# Nanobody design against small ribosomal subunit protein uS8

Target, uS8: MSMSDPIADMLTRIRNAQQVDKTTVTMPASKLKVAIATVLKDEGYIDGYSVKGTQAKPELEITLKYYAGRPVIERIERVSRPGLRIYKGRTSIPQVMNGLGVAIVSTSRGVMTDRKARANGVGGEVLCYVA

Starting nanobody, numbered sequentially along the chain: DVQLVESGGGLVQAGGSLGLSCAASGTIFDVRLMGWYRQAPGKQREMVATSFVFRSPRYADSAKGRFTISRDNAKNTVYLQMNSLKPEDTAVYYCNYIARNSRGSLEQYWGQGTQVTVSS

Predicted structure:
């Protein structure tokens, strides 16, 4: 479950940290988690991120973003999971909340938003929805 | 209850300019998105411009460089300045808000639309 799905763990840590108004959240780093954090930062959902710790035990630290006492991230949901991977072609990637949200997609060209994936003409594994 | 009212539509010659506005009435707080969509006859509704509280505005490729979205948060009002208009811009323009209602739910609201007609 969480150990078999590191991305689900990442998303749960973000949700839990926001529920108690934490400034930052940390987790073991990975290339995929960092790629997701990059998308979140570029889309304005977080203030930033950094990779800290030792080379043997790198940690990803995310600086959470709030507005008017509320988290900027309203929802963040795992879509594809180890027991049931979800892939969508370039024309099948759904819009999230009419463009307020994004789908984060792992493609052959990298991890990107639904909008960027459609613009590049690629599909991929839908990792999560963020709104 | 939230209601959105667009204004500023009309008939304009190609190459001309038109300013749209959309005001919200009722109690809204935590407005996350104010935007403009359009729908030409026989076509699907498409995004034109979107203003976010926390992100840079987004524009459709067809609008970049010609249209400018802006907002007045104190009045819960969004504007679309449209310059260098083309006949292809002819459509009904709808404003769209995503905001938190009095029950705390994030909901989407649409206006009734305003017609923009660009003659050649």
């Amino acid at each position: 479950m969480s150990m078999s799905d590191p991305i689900a763990d990442m998303l749960t840590r973000i949700r839990n940290a926001q529920q108690v108004d934490k400034t930052t959240v940390t987790m073991p780093a990975s290339k995929l988690k960092v790629a997701i954090a990059t998308v979140l930062k570029d889309e304005g959902y977080i203030d930033g991120y950094s990779v800290k710790g030792t080379q043997a035990k790198p940690e990803l630290e995310i600086t959470l973003k709030y507005y008017a006492g509320r988290p900027v991230i309203e929802r963040i949901e795992r879509v594809s999971r180890p027991g049931l991977r979800i892939y969508k072609g370039r024309t099948s990637i759904p819009q999230v909340m009419n463009g307020l949200g994004v789908a984060i997609v792992s493609t052959s060209r990298g991890v990107m938003t639904d909008r960027k994936a459609r613009a590049n003409g690629v599909g991929g594994e839908v990792l999560c929805y963020v709104a | 209850d939230v209601q959105l009212v667009e204004s500023g539509g009309g008939l304009v010659q190609a190459g001309g300019s038109l300013g749209l506005s959309c005001a919200a009435s009722g109690t809204i707080f935590d407005v996350r998105l104010m935007g403009w969509y359009r729908q030409a006859p026989g076509k699907q509704r498409e995004m034109v411009a979107t203003s976010f509280v926390f992100r840079s505005p987004r524009y459709a490729d067809s609008a970049k460089g010609r249209f400018t979205i802006s907002r007045d948060n104190a009045k819960n009002t969004v504007y679309l300045q449209m310059n260098s208009l083309k006949p292809e811009d002819t459509a009904v323009y709808y404003c769209n808000y995503i905001a938190r209602n009095s029950r705390g739910s994030l909901e989407q609201y649409w206006g009734q639309g305003t017609q923009v007609t660009v003659s050649s």

All structures and binding changes here came from computational predictions, not experimental observation.

## Trial 1: R32D

In CDR1, R32 hydrogen-bonded to the backbone of target P71 and V72, formed a salt bridge with E74 and packed against L100. The change to aspartate was predicted to impair binding, and no reliable pose emerged. Aspartate cannot donate those hydrogen bonds and would probably repel E74.

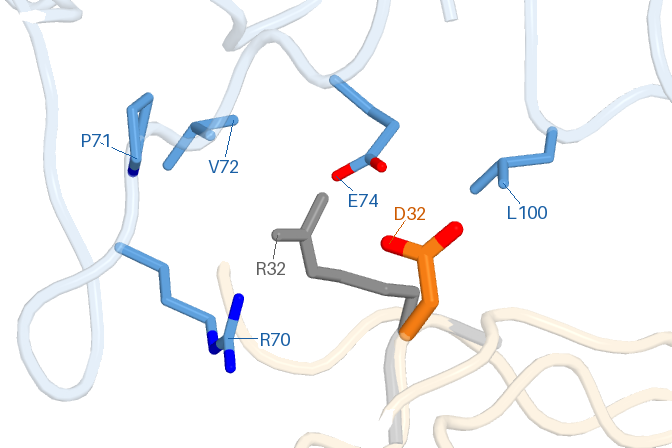
R32D laid onto the earlier pose near target P71, V72, E74 and L100, with the old side chain gray, the new one orange and target residues blue. Dashes in these pictures mark polar contacts in a single prediction; the text goes by what most predictions agree on, which may be fewer bonds.

## Trial 2: D30M

D30, also in CDR1, only grazed target Y67 and R70. Methionine ranked worse and left the pose uncertain. Such faint contacts hardly explained the result, though a negative charge near R70 may have been useful.

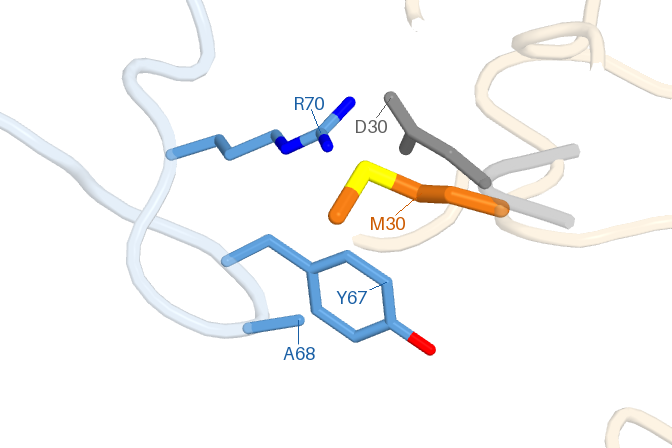
D30M with target Y67, A68 and R70.

## Trial 3: L33D

CDR1 residue L33 rested against target L100. With aspartate there, the design came out behind in the prediction and could not be placed reliably. Desolvating a carboxylate against a leucine was the likely cost.

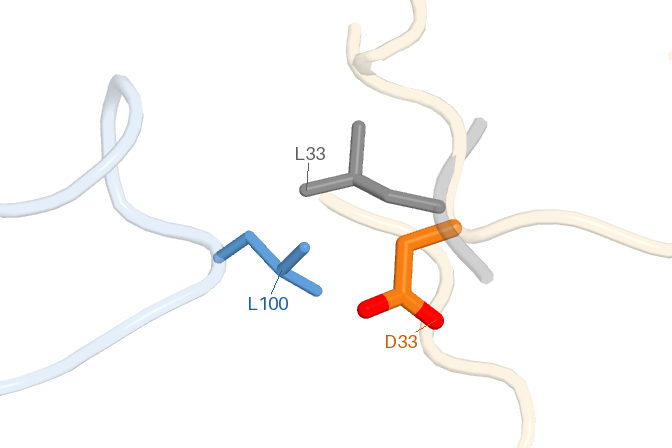
L33D laid onto the earlier pose beside target L100.

## Trial 4: R55H and R100S

R55 in CDR2 packed and paired with target E43 and hydrogen-bonded to the backbone of E43 and L100. The binder's R100, in CDR3, formed a salt bridge with target E74 while lying against the like-charged R70.

The pair ranked worse, without a dependable pose. Losing salt bridges to the target's glutamates was a plausible cause, but neither change could be blamed individually.

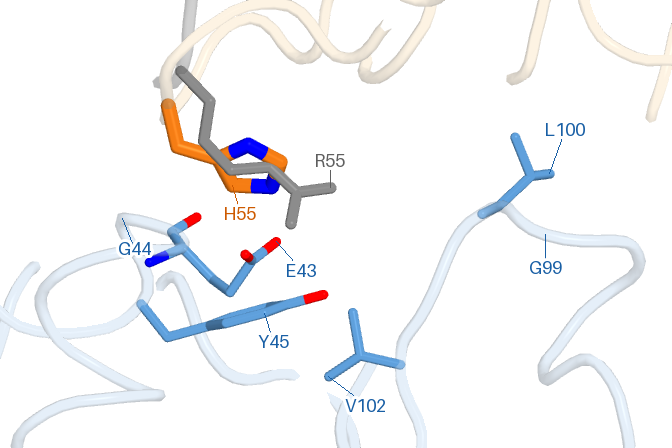
R55H with target E43, G99 and L100.

## Trial 5: F29S and I98H

F29 in CDR1 had no stable target contact, while I98 in CDR3 packed against target M97 and L100. Together the changes were predicted to be tolerated, with no gain, so the incumbent stayed. S29 remained out of contact, and H98 packed on L100 alone, apparently enough in this setting.

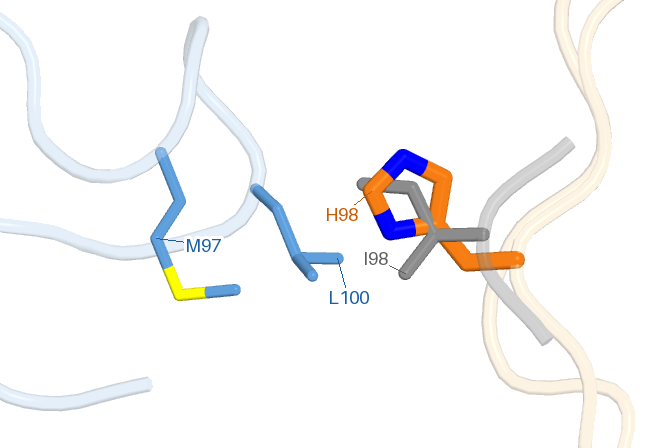
I98H with target M97 and L100.

## Trial 6: R58Y and Q108S

R58 in CDR2 formed a salt bridge with target E43, hydrogen-bonded to the G99 backbone and lay against the like-charged R115. Q108 in CDR3 hydrogen-bonded to target N98.

The variant ranked level with the incumbent and was not kept. Y58 retained the R115 packing, and S108 only brushed N98. Relief from charge repulsion may have offset the lost polar contacts.

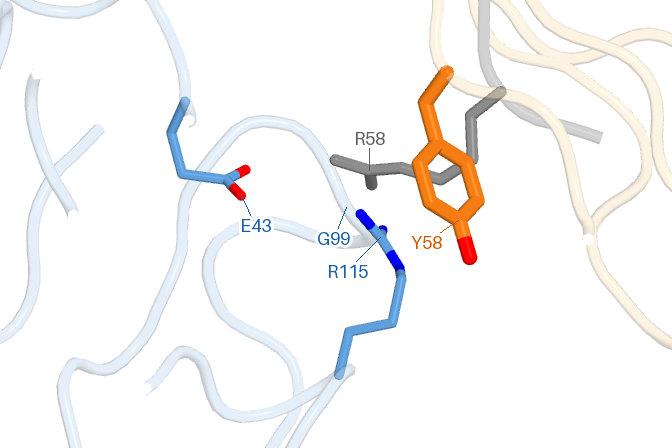
R58Y with target E43, G99 and R115.

## Trial 7: F29S and N96L

Neither F29 nor CDR3 residue N96 touched the target consistently. This combination was predicted to improve binding and became the incumbent. S29 still made no steady contact, and L96 just reached target N98. The contacts offered little explanation, and the gain belonged to the pair.

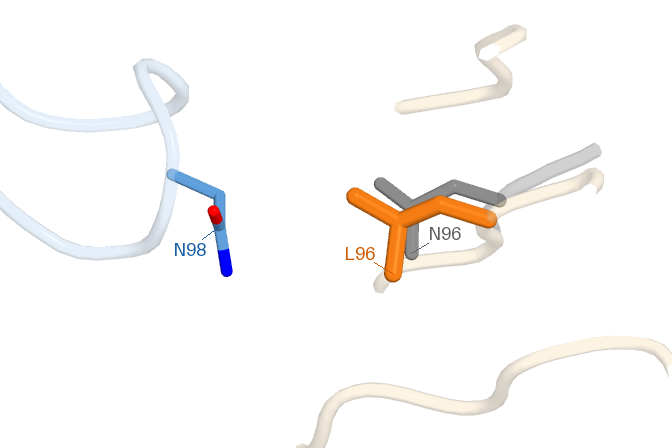
N96L beside target N98.

## Trial 8: D30L and L106S

In the new incumbent, D30 formed a salt bridge with target R70, and L106 in CDR3 packed against E74. The double change ranked far worse, and no trustworthy pose was found. Leucine could not pair with R70 and serine offered little packing surface, so either loss might have mattered.

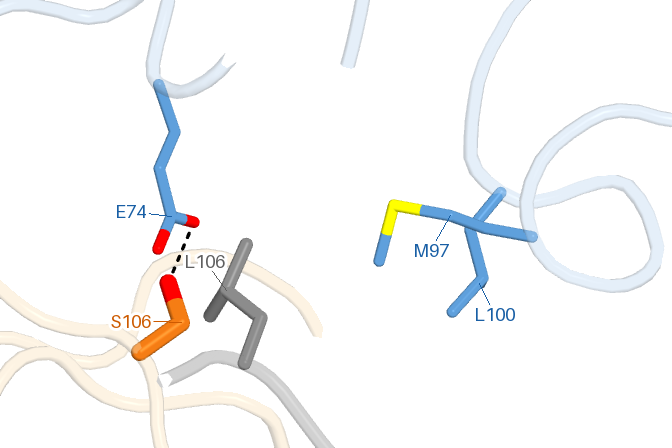
L106S with target E74, M97 and L100.

## Trial 9: R32Y and R55G

R32 hydrogen-bonded to the backbone of target P71 and V72 and packed on L100. R55 packed and paired with E43 and hydrogen-bonded to the G99 and L100 backbone.

Replacing both was predicted to be highly damaging, leaving the pose unresolved. The binder probably missed these long, positive hydrogen-bond donors, though their separate shares were unknown.

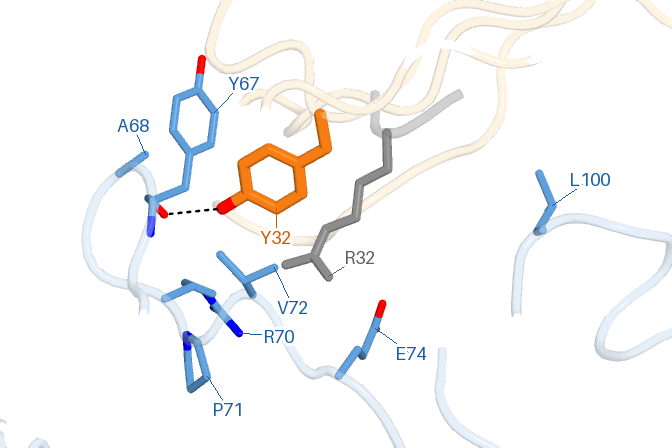
R32Y with target P71, V72, E74 and L100.

## Trial 10: D30F and F54D

D30 paired with target R70, and F54 in CDR2 packed on V72. The variant came out behind in the prediction and had no well-defined pose. It removed the R70 charge partner and brought a carboxylate toward a nonpolar side chain, both plausible liabilities.

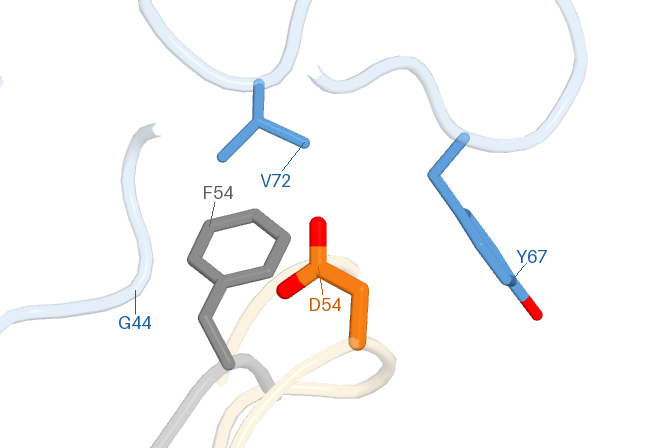
F54D with target G44, Y67 and V72.

## Trial 11: F52L and Q108N

F52 in CDR2 packed on target L100, and Q108 hydrogen-bonded to N98. Predicted binding was essentially unchanged, and the incumbent stood.

L52 still covered L100, suggesting that an aromatic ring was optional, while the shorter N108 scarcely reached N98. The binder's R55 also lost its hydrogen bond to the L100 backbone and came near target R115.

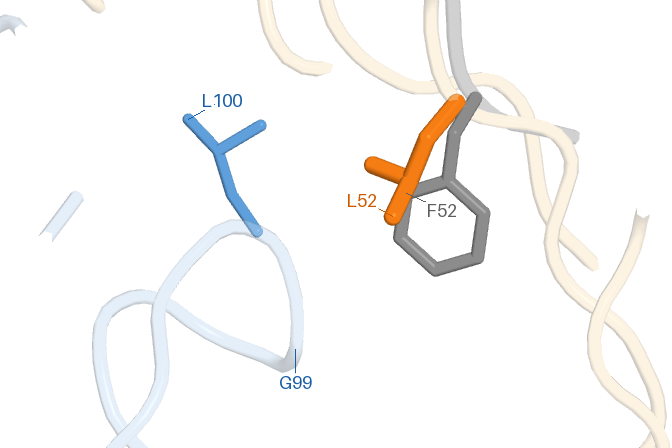
F52L with target G99 and L100.

## Trial 12: L33A and R58L

L33 packed on target L100, while R58 pressed against R115 despite their matching charges. These changes came out ahead in the prediction, and both were carried forward.

The pose shifted. A33 had no steady contact, binder T50 now packed on L100, and R55 lost its hydrogen bonds to the G99 and L100 backbone. L58 kept the R115 packing without the repulsion, a possible benefit, although neither change was tested alone. Since leucine was dispensable at 33 here, the earlier L33D setback probably reflected the added charge.

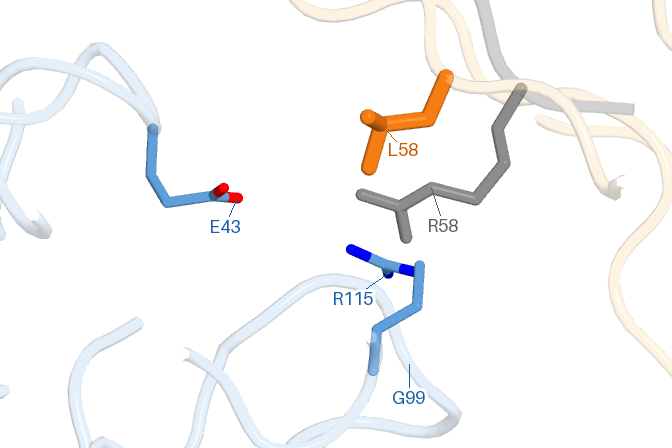
R58L with target E43, G99 and R115.

## Trial 13: I98H

I98 still packed against target M97 and L100. On its own, histidine ranked far better and gave the next incumbent.

H98 touched the same residues, but binder R32 gained packing on E74 and Q108 on L100, while T50 left L100. The flat ring may have let the surrounding side chains settle more closely. The same change had brought no gain alongside F29S in trial 5, so its value seemed to depend on the changes adopted since.

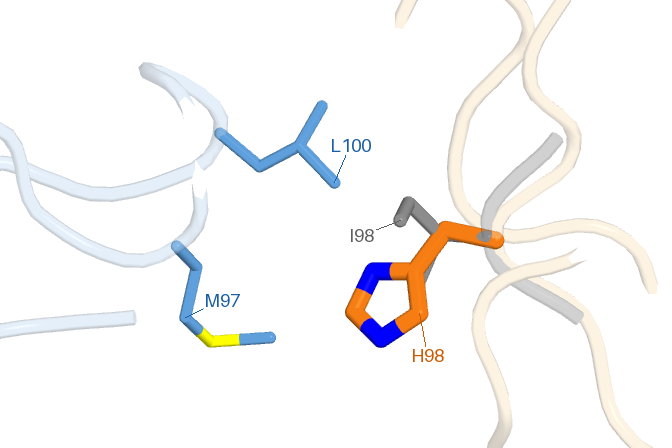
I98H with target M97 and L100.

## Trial 14: L96N and S105R

L96 now packed on target L100, whereas S105 in CDR3 had no lasting contact. The variant ranked about the same and was not adopted. N96 only skimmed L100, and R105 found no steady partner. Leucine at 96 therefore seemed nonessential by this stage.

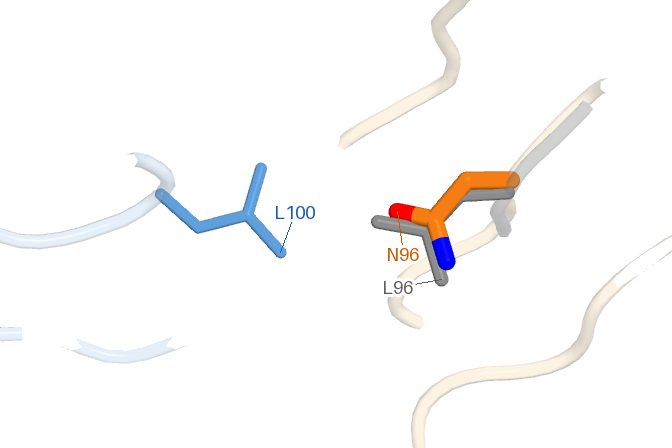
L96N beside target L100.

## Trial 15: R32Y

R32 hydrogen-bonded to the backbone of target V72 and packed along E74. Tyrosine alone was predicted to impair binding severely.

Y32 kept a hydrogen bond to the V72 backbone but lost the E74 packing, and binder Q108 gained a hydrogen bond to the M97 backbone. Hydrogen bonding evidently did not suffice. As R32D had also suggested, this site probably suited a long, positive side chain beside E74.

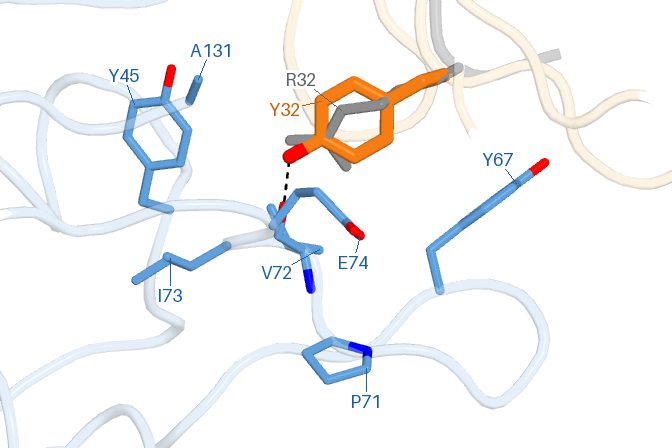
R32Y with target P71, V72 and E74.

## Trial 16: F54W and R55G

F54 packed on target G44, Y45 and V72, and its backbone hydrogen-bonded to K65. R55 formed a salt bridge with E43, close to the like-charged R115.

The pair ranked worse, so the incumbent remained. W54 preserved the phenylalanine's contacts and added Y67, but G55 made no stable contact and binder R32 lost its E74 packing. The missing salt bridge was a likely cost, though the bulkier tryptophan could also have contributed.

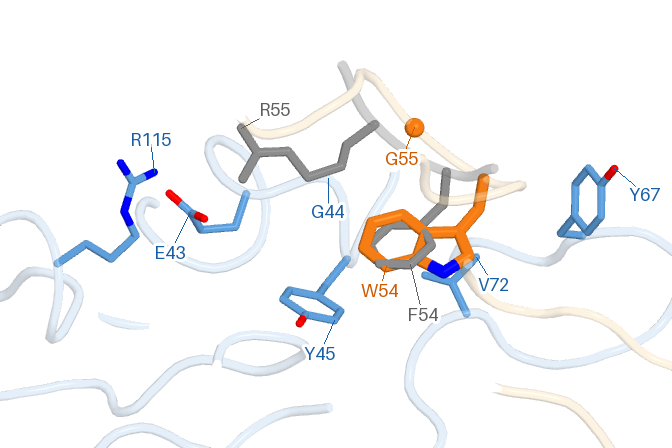
F54W and R55G with target E43, Y45, Y67 and V72.

## The best design and what uS8 wants

The best design came from trial 13 and carried F29S, L33A, R58L, N96L and I98H. It ranked far better than the start, with a confidently predicted interface.

Final nanobody: DVQLVESGGGLVQAGGSLGLSCAASGTISDVRAMGWYRQAPGKQREMVATSFVFRSPLYADSAKGRFTISRDNAKNTVYLQMNSLKPEDTAVYYCLYHARNSRGSLEQYWGQGTQVTVSS

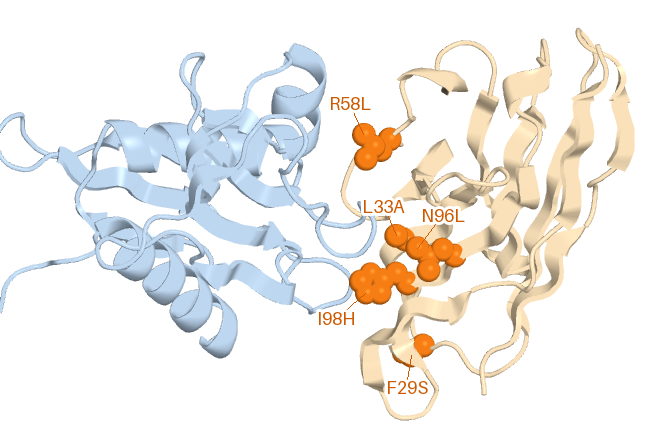
The final complex, with the target pale blue, the binder pale orange and side chains that differ from the start as orange spheres.

The predictions favored arginine at binder position 32, against target V72 and E74, and histidine at 98, against M97 and L100, once the other changes were in place. Both had support from single changes.

They also favored keeping the charge pairs of binder D30 with target R70, R55 with E43, and R100 with E74. Every variant that replaced one of these binder residues ranked worse, although the evidence for R55 and R100 came only from paired changes.

Elsewhere, the models favored uncharged packing: phenylalanine or leucine at 52 against target L100, an aromatic at 54 over G44, Y45 and V72, and leucine at 58 beside R115. Binder V53 on target Y67, L106 on E74 and framework Y37 hydrogen-bonding to N98 also supported the interface, though none was tested alone. Positions 96, 105 and 108 appeared more forgiving.

The predictions argued against replacing R32, removing the salt bridges, or placing aspartate at 33 or 54, where it would face nonpolar parts of the target.